Mutations in a minibinder against a glycerophosphodiester phosphodiesterase

The target is cytoplasmic glycerophosphodiester phosphodiesterase.

Target sequence: MTETIIFAHRGLPVKFAENSLEGFRYAATHGAEGVEFDVHLTKDKVPVVMHDEEIDRTTDGSGYIKDYTLSEIRKFHLKNGEPVPMLRELFEILQDKDLYINLEFKTNKVHDKGIETIVLALAKEYHFVHPIIFSSFNYQTLKNCQRVDPHQQYCFLTKVPIFFHKGLLEKIILLRFIHIGICQVKLLSAFGLWIILN

Starting binder sequence: GLTIIRDYDPDTKTLNATVSDDDGNSNTLVIEGIDDPEDLAVTAEEKDGLFLVTLKDVEGLTFVIPMIKQKSPDDHN

Co-folded model of the target and the binder:
């Protein structure tokens, strides 16, 4: 019996391309308790799923997400051959699933203008069994989200030193509670279950 | 009681809030994306063996963060 929700970080990147629809679909149909992913906006303000502000590490292209339109960025491919996913495509996979969702705004380096309003409005078009946890390392982003919709679950992410058993001191695990909804994320004490928030 | 020391870096917009007790335990909360640190109040209490840290800004946004107590690095463990 587990007391901890385990999020498939970026859709199981050990087995699938990180932040790919293939990985999320697999997680959703193979018993994952939750998924975690990162969002950015294209130049023409379409939410897409990717960890980095630049596409270089995970696609066959280069440069910043914010500098491409959706149609331009969709011509680049993830390691598995998929285009960069739209958030809408991922929501179509995740809606009506008995699955927790952690959506991270990646806004410390590039704060895509309007991302809070656009993403929160898009989420309302879909039905989620468990309300989405909207998270960020950026405090101003969470303030902006609160102003747009005070009734969503917000989770403030931070880096803190966390110590487990001897030999695991190099890992940093973030645990936050938010005002509107208490989001508890903790590790199982048994070795091998980790929640990594970047 | 508890002591809170705040250290703000305007270049990175990062506020470090270090909570310490009288027994040599401490931990530091790293808060990124702070445009104006004067808008954010940081308070703490001890509860259930943890530092229970409350962030509250002037617009009413509130977060409560339970932090593990750690022995201060300055104590030469």
């Amino acid at each position: 019996m587990t007391e901890t929700i385990i999020f498939a970080h970026r859709g199981l990147p050990v087995k699938f391309a990180e932040n790919s629809l293939e990985g999320f679909r697999y997680a959703a149909t193979h018993g994952a308790e939750g998924v975690e992913f990162d969002v950015h906006l294209t130049k023409d303000k379409v939410p897409v799923v990717m960890h980095d502000e630049e596409i270089d590490r995970t696609t066959d292209g280069s440069g910043y997400i914010k500098d491409y339109t959706l149609s331009e960025i969709r011509k680049f491919h993830l390691k598995n051959g998929e285009p960069v996913p739209m958030l809408r495509e991922l929501f179509e996979i995740l809606q009506d699933k008995d699955l927790y969702i952690n959506l991270e705004f990646k806004t410390n380096k590039v704060h895509d203008k309007g991302i809070e309003t656009i993403v929160l409005a898009l989420a309302k078009e879909y039905h989620f069994v468990h309300p989405i946890i909207f998270s960020s390392f950026n405090y101003q982003t969470l303030k902006n989200c609160q102003r747009v919709d005070p009734h969503q679950q917000y989770c403030f992410l931070t880096k803190v030193p966390i110590f487990f058993h001897k030999g695991l001191l190099e890992k940093i695990i973030l645990l936050r509670f938010i005002h509107i909804g208490i989001c508890q994320v903790k590790l199982l004490s048994a070795f091998g279950l980790w929640i990594i928030l970047n | 009681g508890l002591t809170i020391i705040r250290d703000y870096d305007p270049d990175t917009k990062t506020l470090n809030a270090t909570v310490s007790d009288d027994d040599g335990n401490s931990n530091t909360l790293v808060i990124e994306g702070i445009d104006d640190p004067e808008d954010l109040a940081v308070t703490a209490e001890e509860k259930d063996g943890l530092f229970l840290v409350t962030l509250k800004d002037v617009e009413g946004l509130t977060f409560v963060i339970p932090m593990i107590k750690q022995k201060s690095p300055d104590d030469h463990n």

All structures and binding outcomes described here are computational predictions, not measurements.

Trial 1 introduces E32→V, and this binder is predicted to be a weaker hit than the starting design, which serves as the template until a variant outranks it. Binder E32, on strand 3, hydrogen bonds to target N108 and pairs its backbone with that of target Y139. Valine has no polar group to offer N108, but the variant cannot be placed reliably on the target, so the cause of the decline remains open.

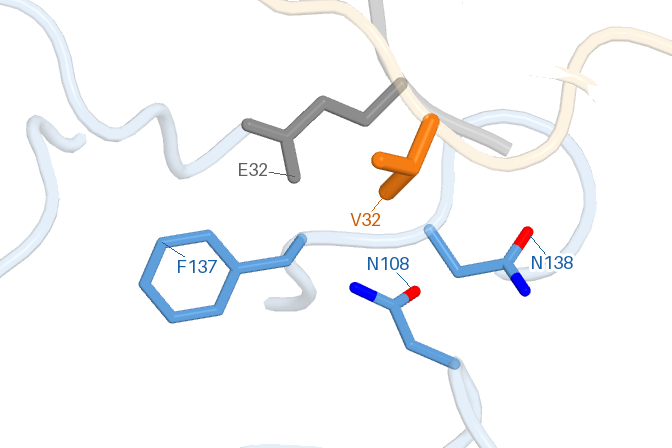
E32→V near target N108, F137 and N138, with the old side chain in gray, the new one in orange and target residues in blue. Throughout, dashed lines are the polar contacts of just the one model drawn; a bond that most other predictions lack is treated as absent in the text.

In trial 2, the sequence containing M67→G is predicted to bind about as tightly as the template. Binder M67, on strand 6, only grazes target V160, and glycine makes no lasting contact. The binder shifts, bringing its P73 against target F163, while its L29 and I31 leave target T158 and Y139, respectively. These changes may offset one another, and the template is kept.

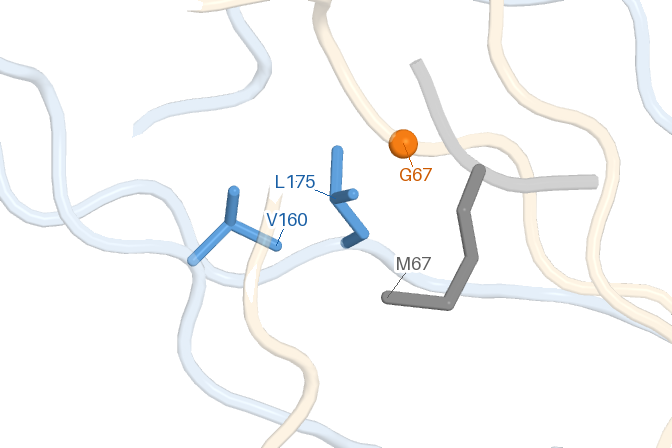
M67→G with target V160 and L175.

Trial 3 tests D57→Q, and the modelled association is strongly disfavored relative to the template. Binder D57, on strand 5, forms a salt bridge with target K143 and both rests against and hydrogen bonds to target Y139. Glutamine is longer and uncharged, and the variant has no dependable binding mode. A short acidic side chain therefore appears to suit this target helix.

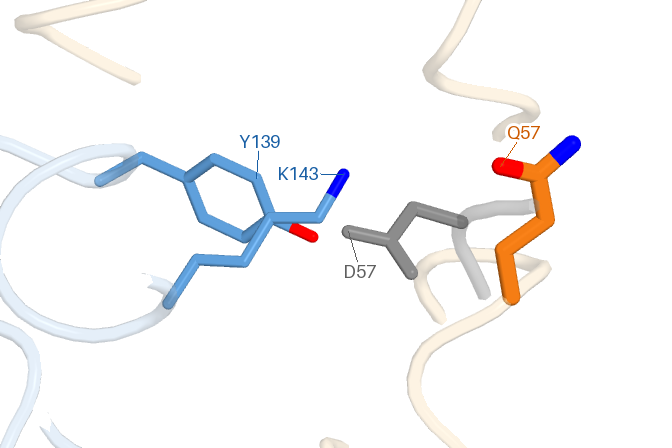
D57→Q with target Y139 and K143.

In trial 4, E32→K/D57→P seems to hurt predicted binding badly, and no clear placement emerges. Lysine reverses the binder's charge beside target N108, while proline removes the carboxylate that pairs with target K143 and may distort strand 5. Given trial 3, the loss of binder D57 could be sufficient, but the two effects are not separated.

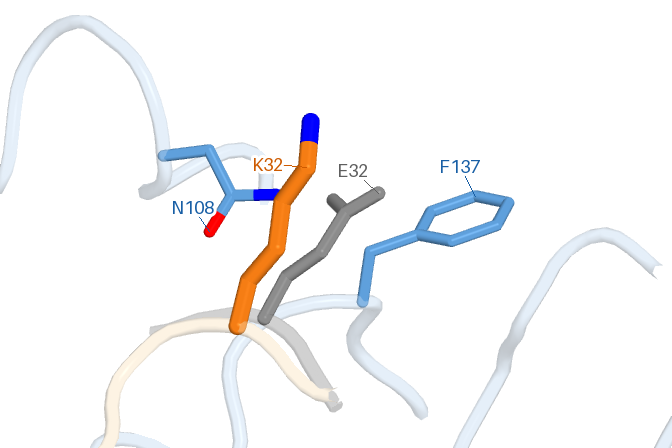
E32→K with target N108 and F137.

Trial 5 sets V30→I/E32→F against the template, and the predicted advantage goes to the template. Binder V30 makes a backbone hydrogen bond to target T158, close to where binder E32 holds target N108 and Y139. Both mutations add hydrophobic bulk to strand 3, but the modelled complex is too uncertain to show whether either disturbs these bonds.

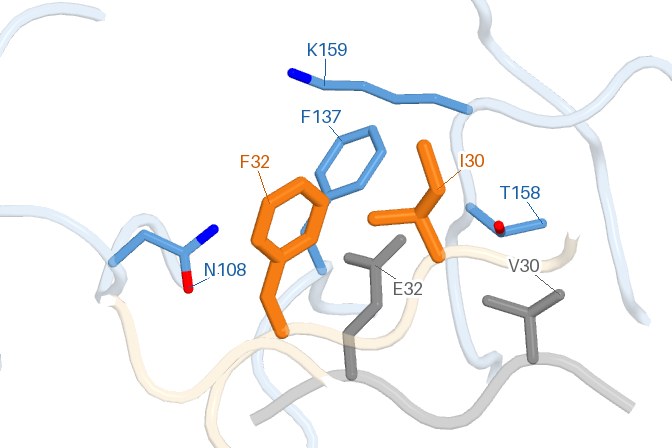
V30→I/E32→F with target N108, F137, T158 and K159.

In trial 6, the binder with E32→S is predicted to be a comparable hit to the template, which stays in place. Serine loses the hydrogen bond to target N108 but keeps the backbone pairing with target Y139, and binder I65 gains contact with target F156. The N108 bond thus looks dispensable, and its loss alone is unlikely to explain the valine result.

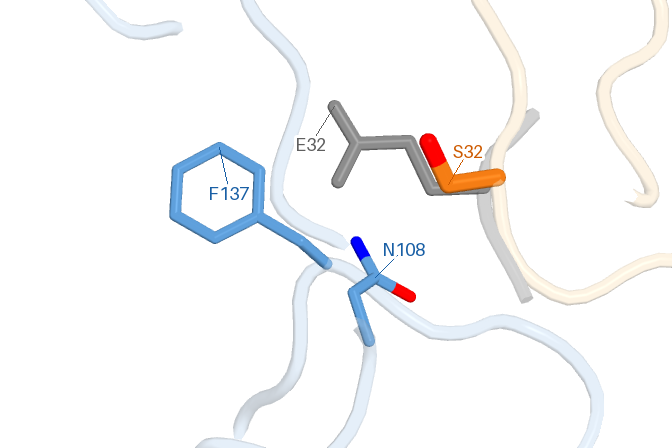
E32→S with target N108 and F137.

In trial 7, the sequence containing K47→V is predicted to bind more tightly. Binder K47, on strand 4, has no persistent contact, whereas valine lightly touches target L168 and K171. Removing a positive charge near target K171 may let this side of the binder settle closer. Consistent with that, binder L50 now meets target F163, and binder P66 and I68 form backbone hydrogen bonds with target F163 and P161, respectively. Binder D57 loses its hydrogen bond to target Y139, but the variant becomes the template.

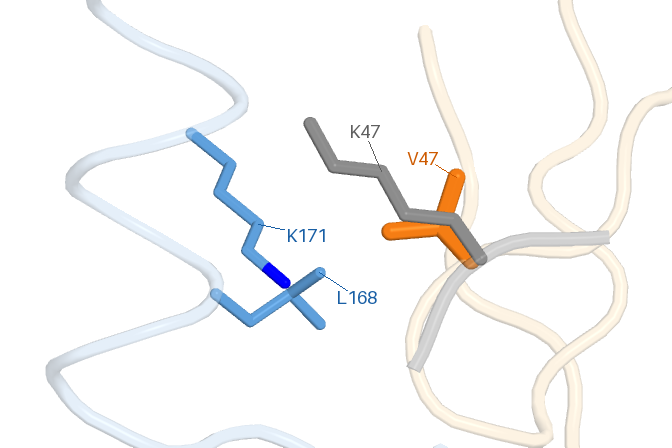
K47→V with target L168 and K171, the old binder superimposed on the new pose.

Trial 8 introduces D57→E, and the computed association is strongly disfavored. In the template, binder D57 lies against target Y139 and K143 and forms a salt bridge with the lysine. Glutamate keeps the charge and adds one methylene group, yet gives no reliable complex. Together with the glutamine result, this suggests that the site needs the short reach of aspartate and that charge alone is insufficient.

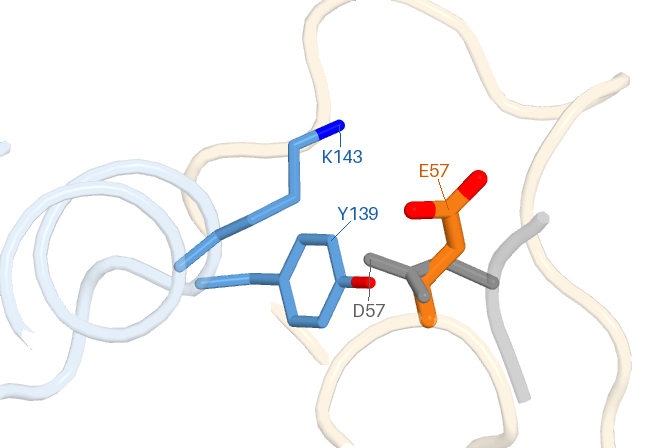
D57→E with target Y139 and K143.

In trial 9, P66→I seems to hurt predicted binding. Binder P66, on strand 6, sits against target L168 and shares a backbone hydrogen bond with target F163. Isoleucine contacts target I172 instead, and binder V64 reaches target F177, but the F163 bond disappears along with that between binder I68 and target P161. Proline probably holds this segment in a shape that pairs with the target loop, a role that new hydrophobic contacts do not replace.

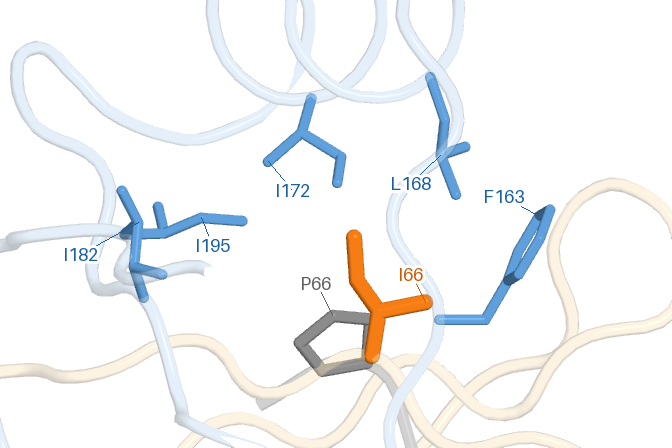
P66→I with target F163, L168, I172, I182 and I195.

Trial 10 compares V58→D with the template, and a large predicted advantage goes to the variant. Binder V58 lies in a loop with no stable target contact, whereas aspartate forms a salt bridge with target K143. Binder D57 regains its hydrogen bond to target Y139, and binder E59 and V47 settle against target K143 and K171, respectively. The acidic run of binder D57, D58 and E59 plausibly complements the basic helix face formed by target K143 and R147. The template now carries K47→V/V58→D.

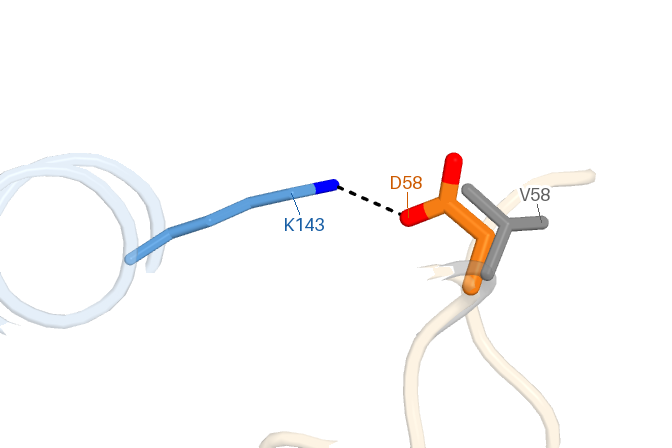
V58→D with target K143.

In trial 11, the binder with E32→S/G33→D is predicted to be a much weaker hit. In the template, binder E32 and G33 pair with the backbones of target Y139 and Q140. Both bonds vanish: serine only brushes the target, while aspartate hydrogen bonds to target N138 and leans on it and Q140. Binder V30 also loses its bond to target T158, and new packing by binder N27 and I65 does not make up the difference. Because serine was tolerated on the earlier template, the loss of glycine's backbone freedom is the likelier cause, although it is not tested alone.

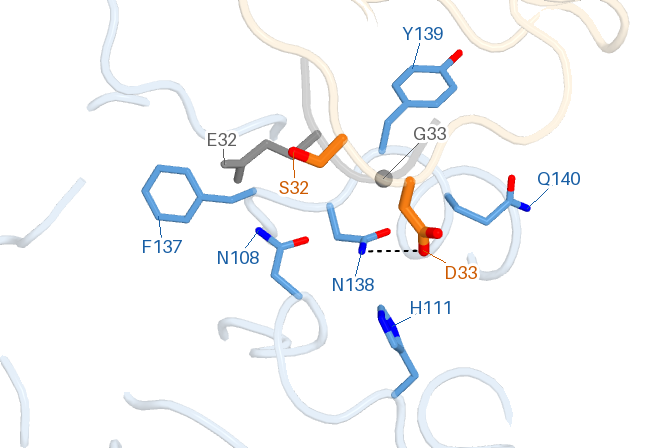
E32→S/G33→D with target N108, N138, Y139 and Q140.

In trial 12, the sequence containing E32→L/P66→L is predicted to bind far more loosely, and its position on the target is unresolved. Leucine at binder position 32 cannot make a side-chain hydrogen bond to target N108. The other leucine replaces a proline that pairs with target F163 and nestles against target F164 and L168. Trial 9 makes the proline a plausible source of the loss, but either mutation may contribute.

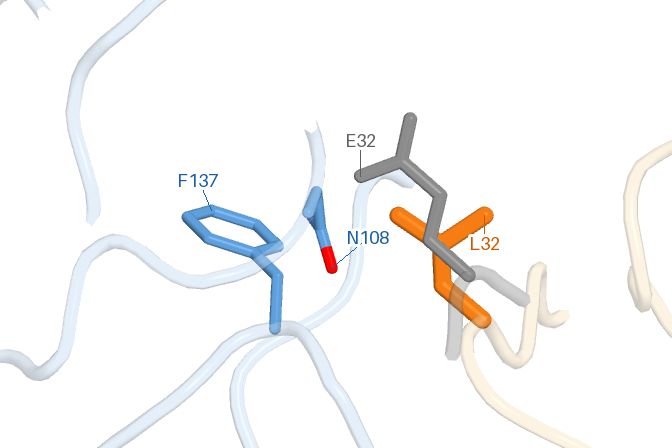
E32→L with target N108 and F137.

Trial 13 tests T54→L, and the predicted association is heavily disfavored relative to the template. Binder T54, on strand 5, makes no sustained contact, and leucine only skims target I180. The contacts do not explain so large a decline. Threonine favors β-strands, so an effect on the binder's own sheet is possible.

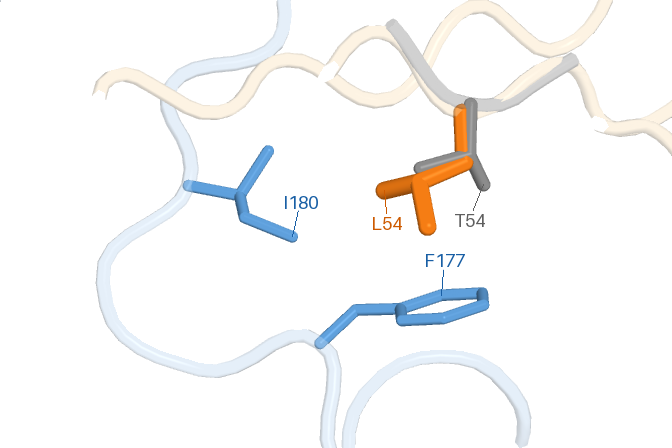
T54→L with target F177 and I180.

In trial 14, M67→D/I68→H appears to hurt computed binding severely. Binder M67 now rests on target V160, while binder I68 lies along target P161, I162 and F163 and pairs with the P161 backbone. The variant yields no trustworthy complex, perhaps because charged and polar groups suit this hydrophobic loop poorly. The tolerance of glycine at position 67 predates the loop pairing, so it does not single out the histidine as the cause.

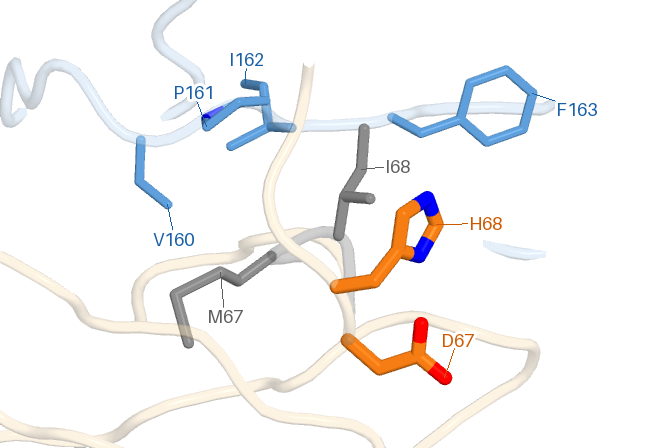
M67→D/I68→H with target V160, P161, I162 and F163, the variant superimposed on the earlier design's pose.

Trial 15 sets E32→Q/I68→P against the template, which holds the predicted advantage. Glutamine preserves the contacts of binder E32 with target N108 and Y139. Proline, which has no amide hydrogen to donate, loses the backbone bond to target P161 and touches target L168 instead. The binder moves, separating its V47 from target L168 and K171 and its L50 from target F163. These contacts point toward position 68, though the pair does not isolate it.

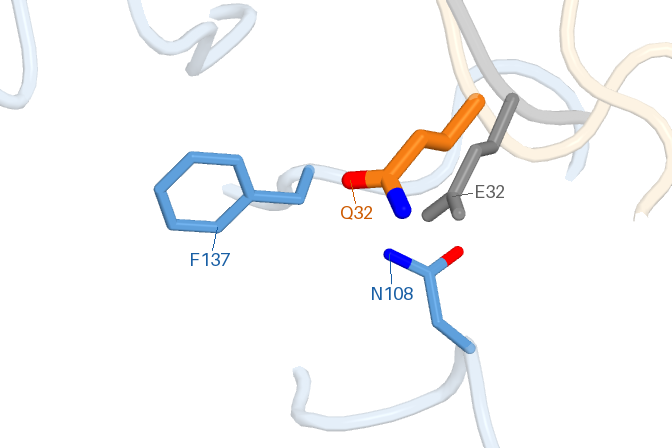
E32→Q with target N108 and F137.

In trial 16, the binder with E32→F is predicted to be a comparable hit, and the template is retained. Phenylalanine trades the hydrogen bond to target N108 for packing across target N108 and F137, while the backbone bond to target Y139 persists. Elsewhere, binder N27 and I65 gain contacts, whereas binder V30, D35 and D57 lose some. As with serine, the side chain seems replaceable when the backbone pairing survives. This casts suspicion on V30→I in trial 5, although the templates differ.

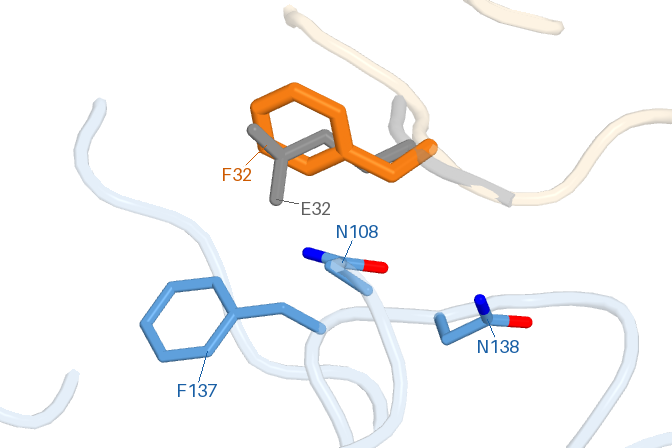
E32→F with target N108, F137 and N138.

In trial 17, the sequence containing V30→P/D35→E is predicted to bind more tightly and becomes the template. Binder P30 gives up the backbone hydrogen bond to target T158 and retains only a glancing contact. Binder E35 lies against target Q140, as the aspartate did, and binder V47 loses its packing with target K171. These contacts do not account for the gain, and neither mutation can be credited alone.

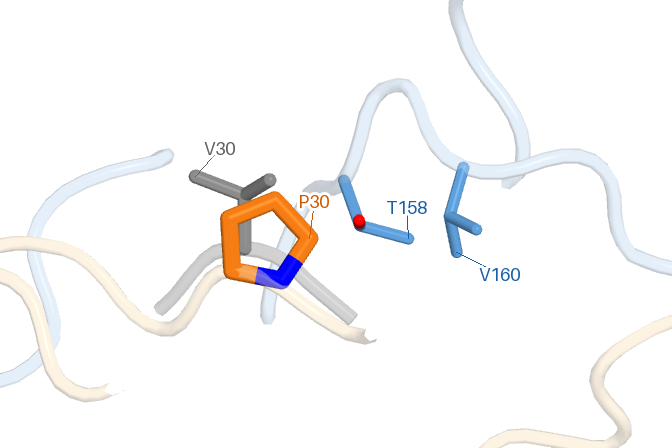
V30→P with target T158 and V160.

The best design overall carries V30→P/D35→E/K47→V/V58→D. Its interface is confidently modelled, and its predicted binding is far better than that of the starting design.

Final binder sequence: GLTIIRDYDPDTKTLNATVSDDDGNSNTLPIEGIEDPEDLAVTAEEVDGLFLVTLKDDEGLTFVIPMIKQKSPDDHN

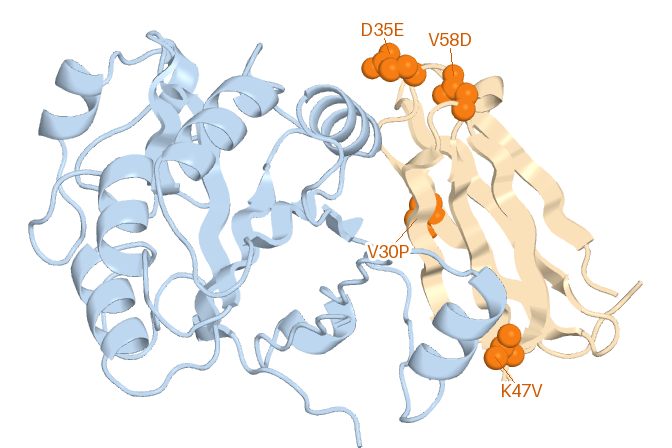
The whole final complex, with the target in pale blue, the binder in pale orange and the side chains that differ from the start as orange spheres.

The predictions favor a binder that presents acidic side chains to target K143 and R147, with aspartate at positions 57 and 58 and glutamate at 59. Beside them, binder I31, I34, L40, L55, L61 and F63 cover the hydrophobic surface around target Y139 and F156, although no trial varies them. Backbone pairing appears to anchor two further regions. Binder positions 32 and 33 meet target Y139 and Q140, with glutamate, serine or phenylalanine accepted at 32 and glycine probably preferred at 33. Binder P66 and I68 meet the target loop from P161 to F163, where the models favor proline followed by hydrophobic residues, supported by valine rather than lysine at binder position 47.

The predictions argue against lengthening binder D57, even with its charge intact, and against valine at 32, leucine at 54 or isoleucine at 66. Less directly, because the evidence comes from paired mutations, they also disfavor aspartate at 33, polar residues across 67 and 68, and proline at 68.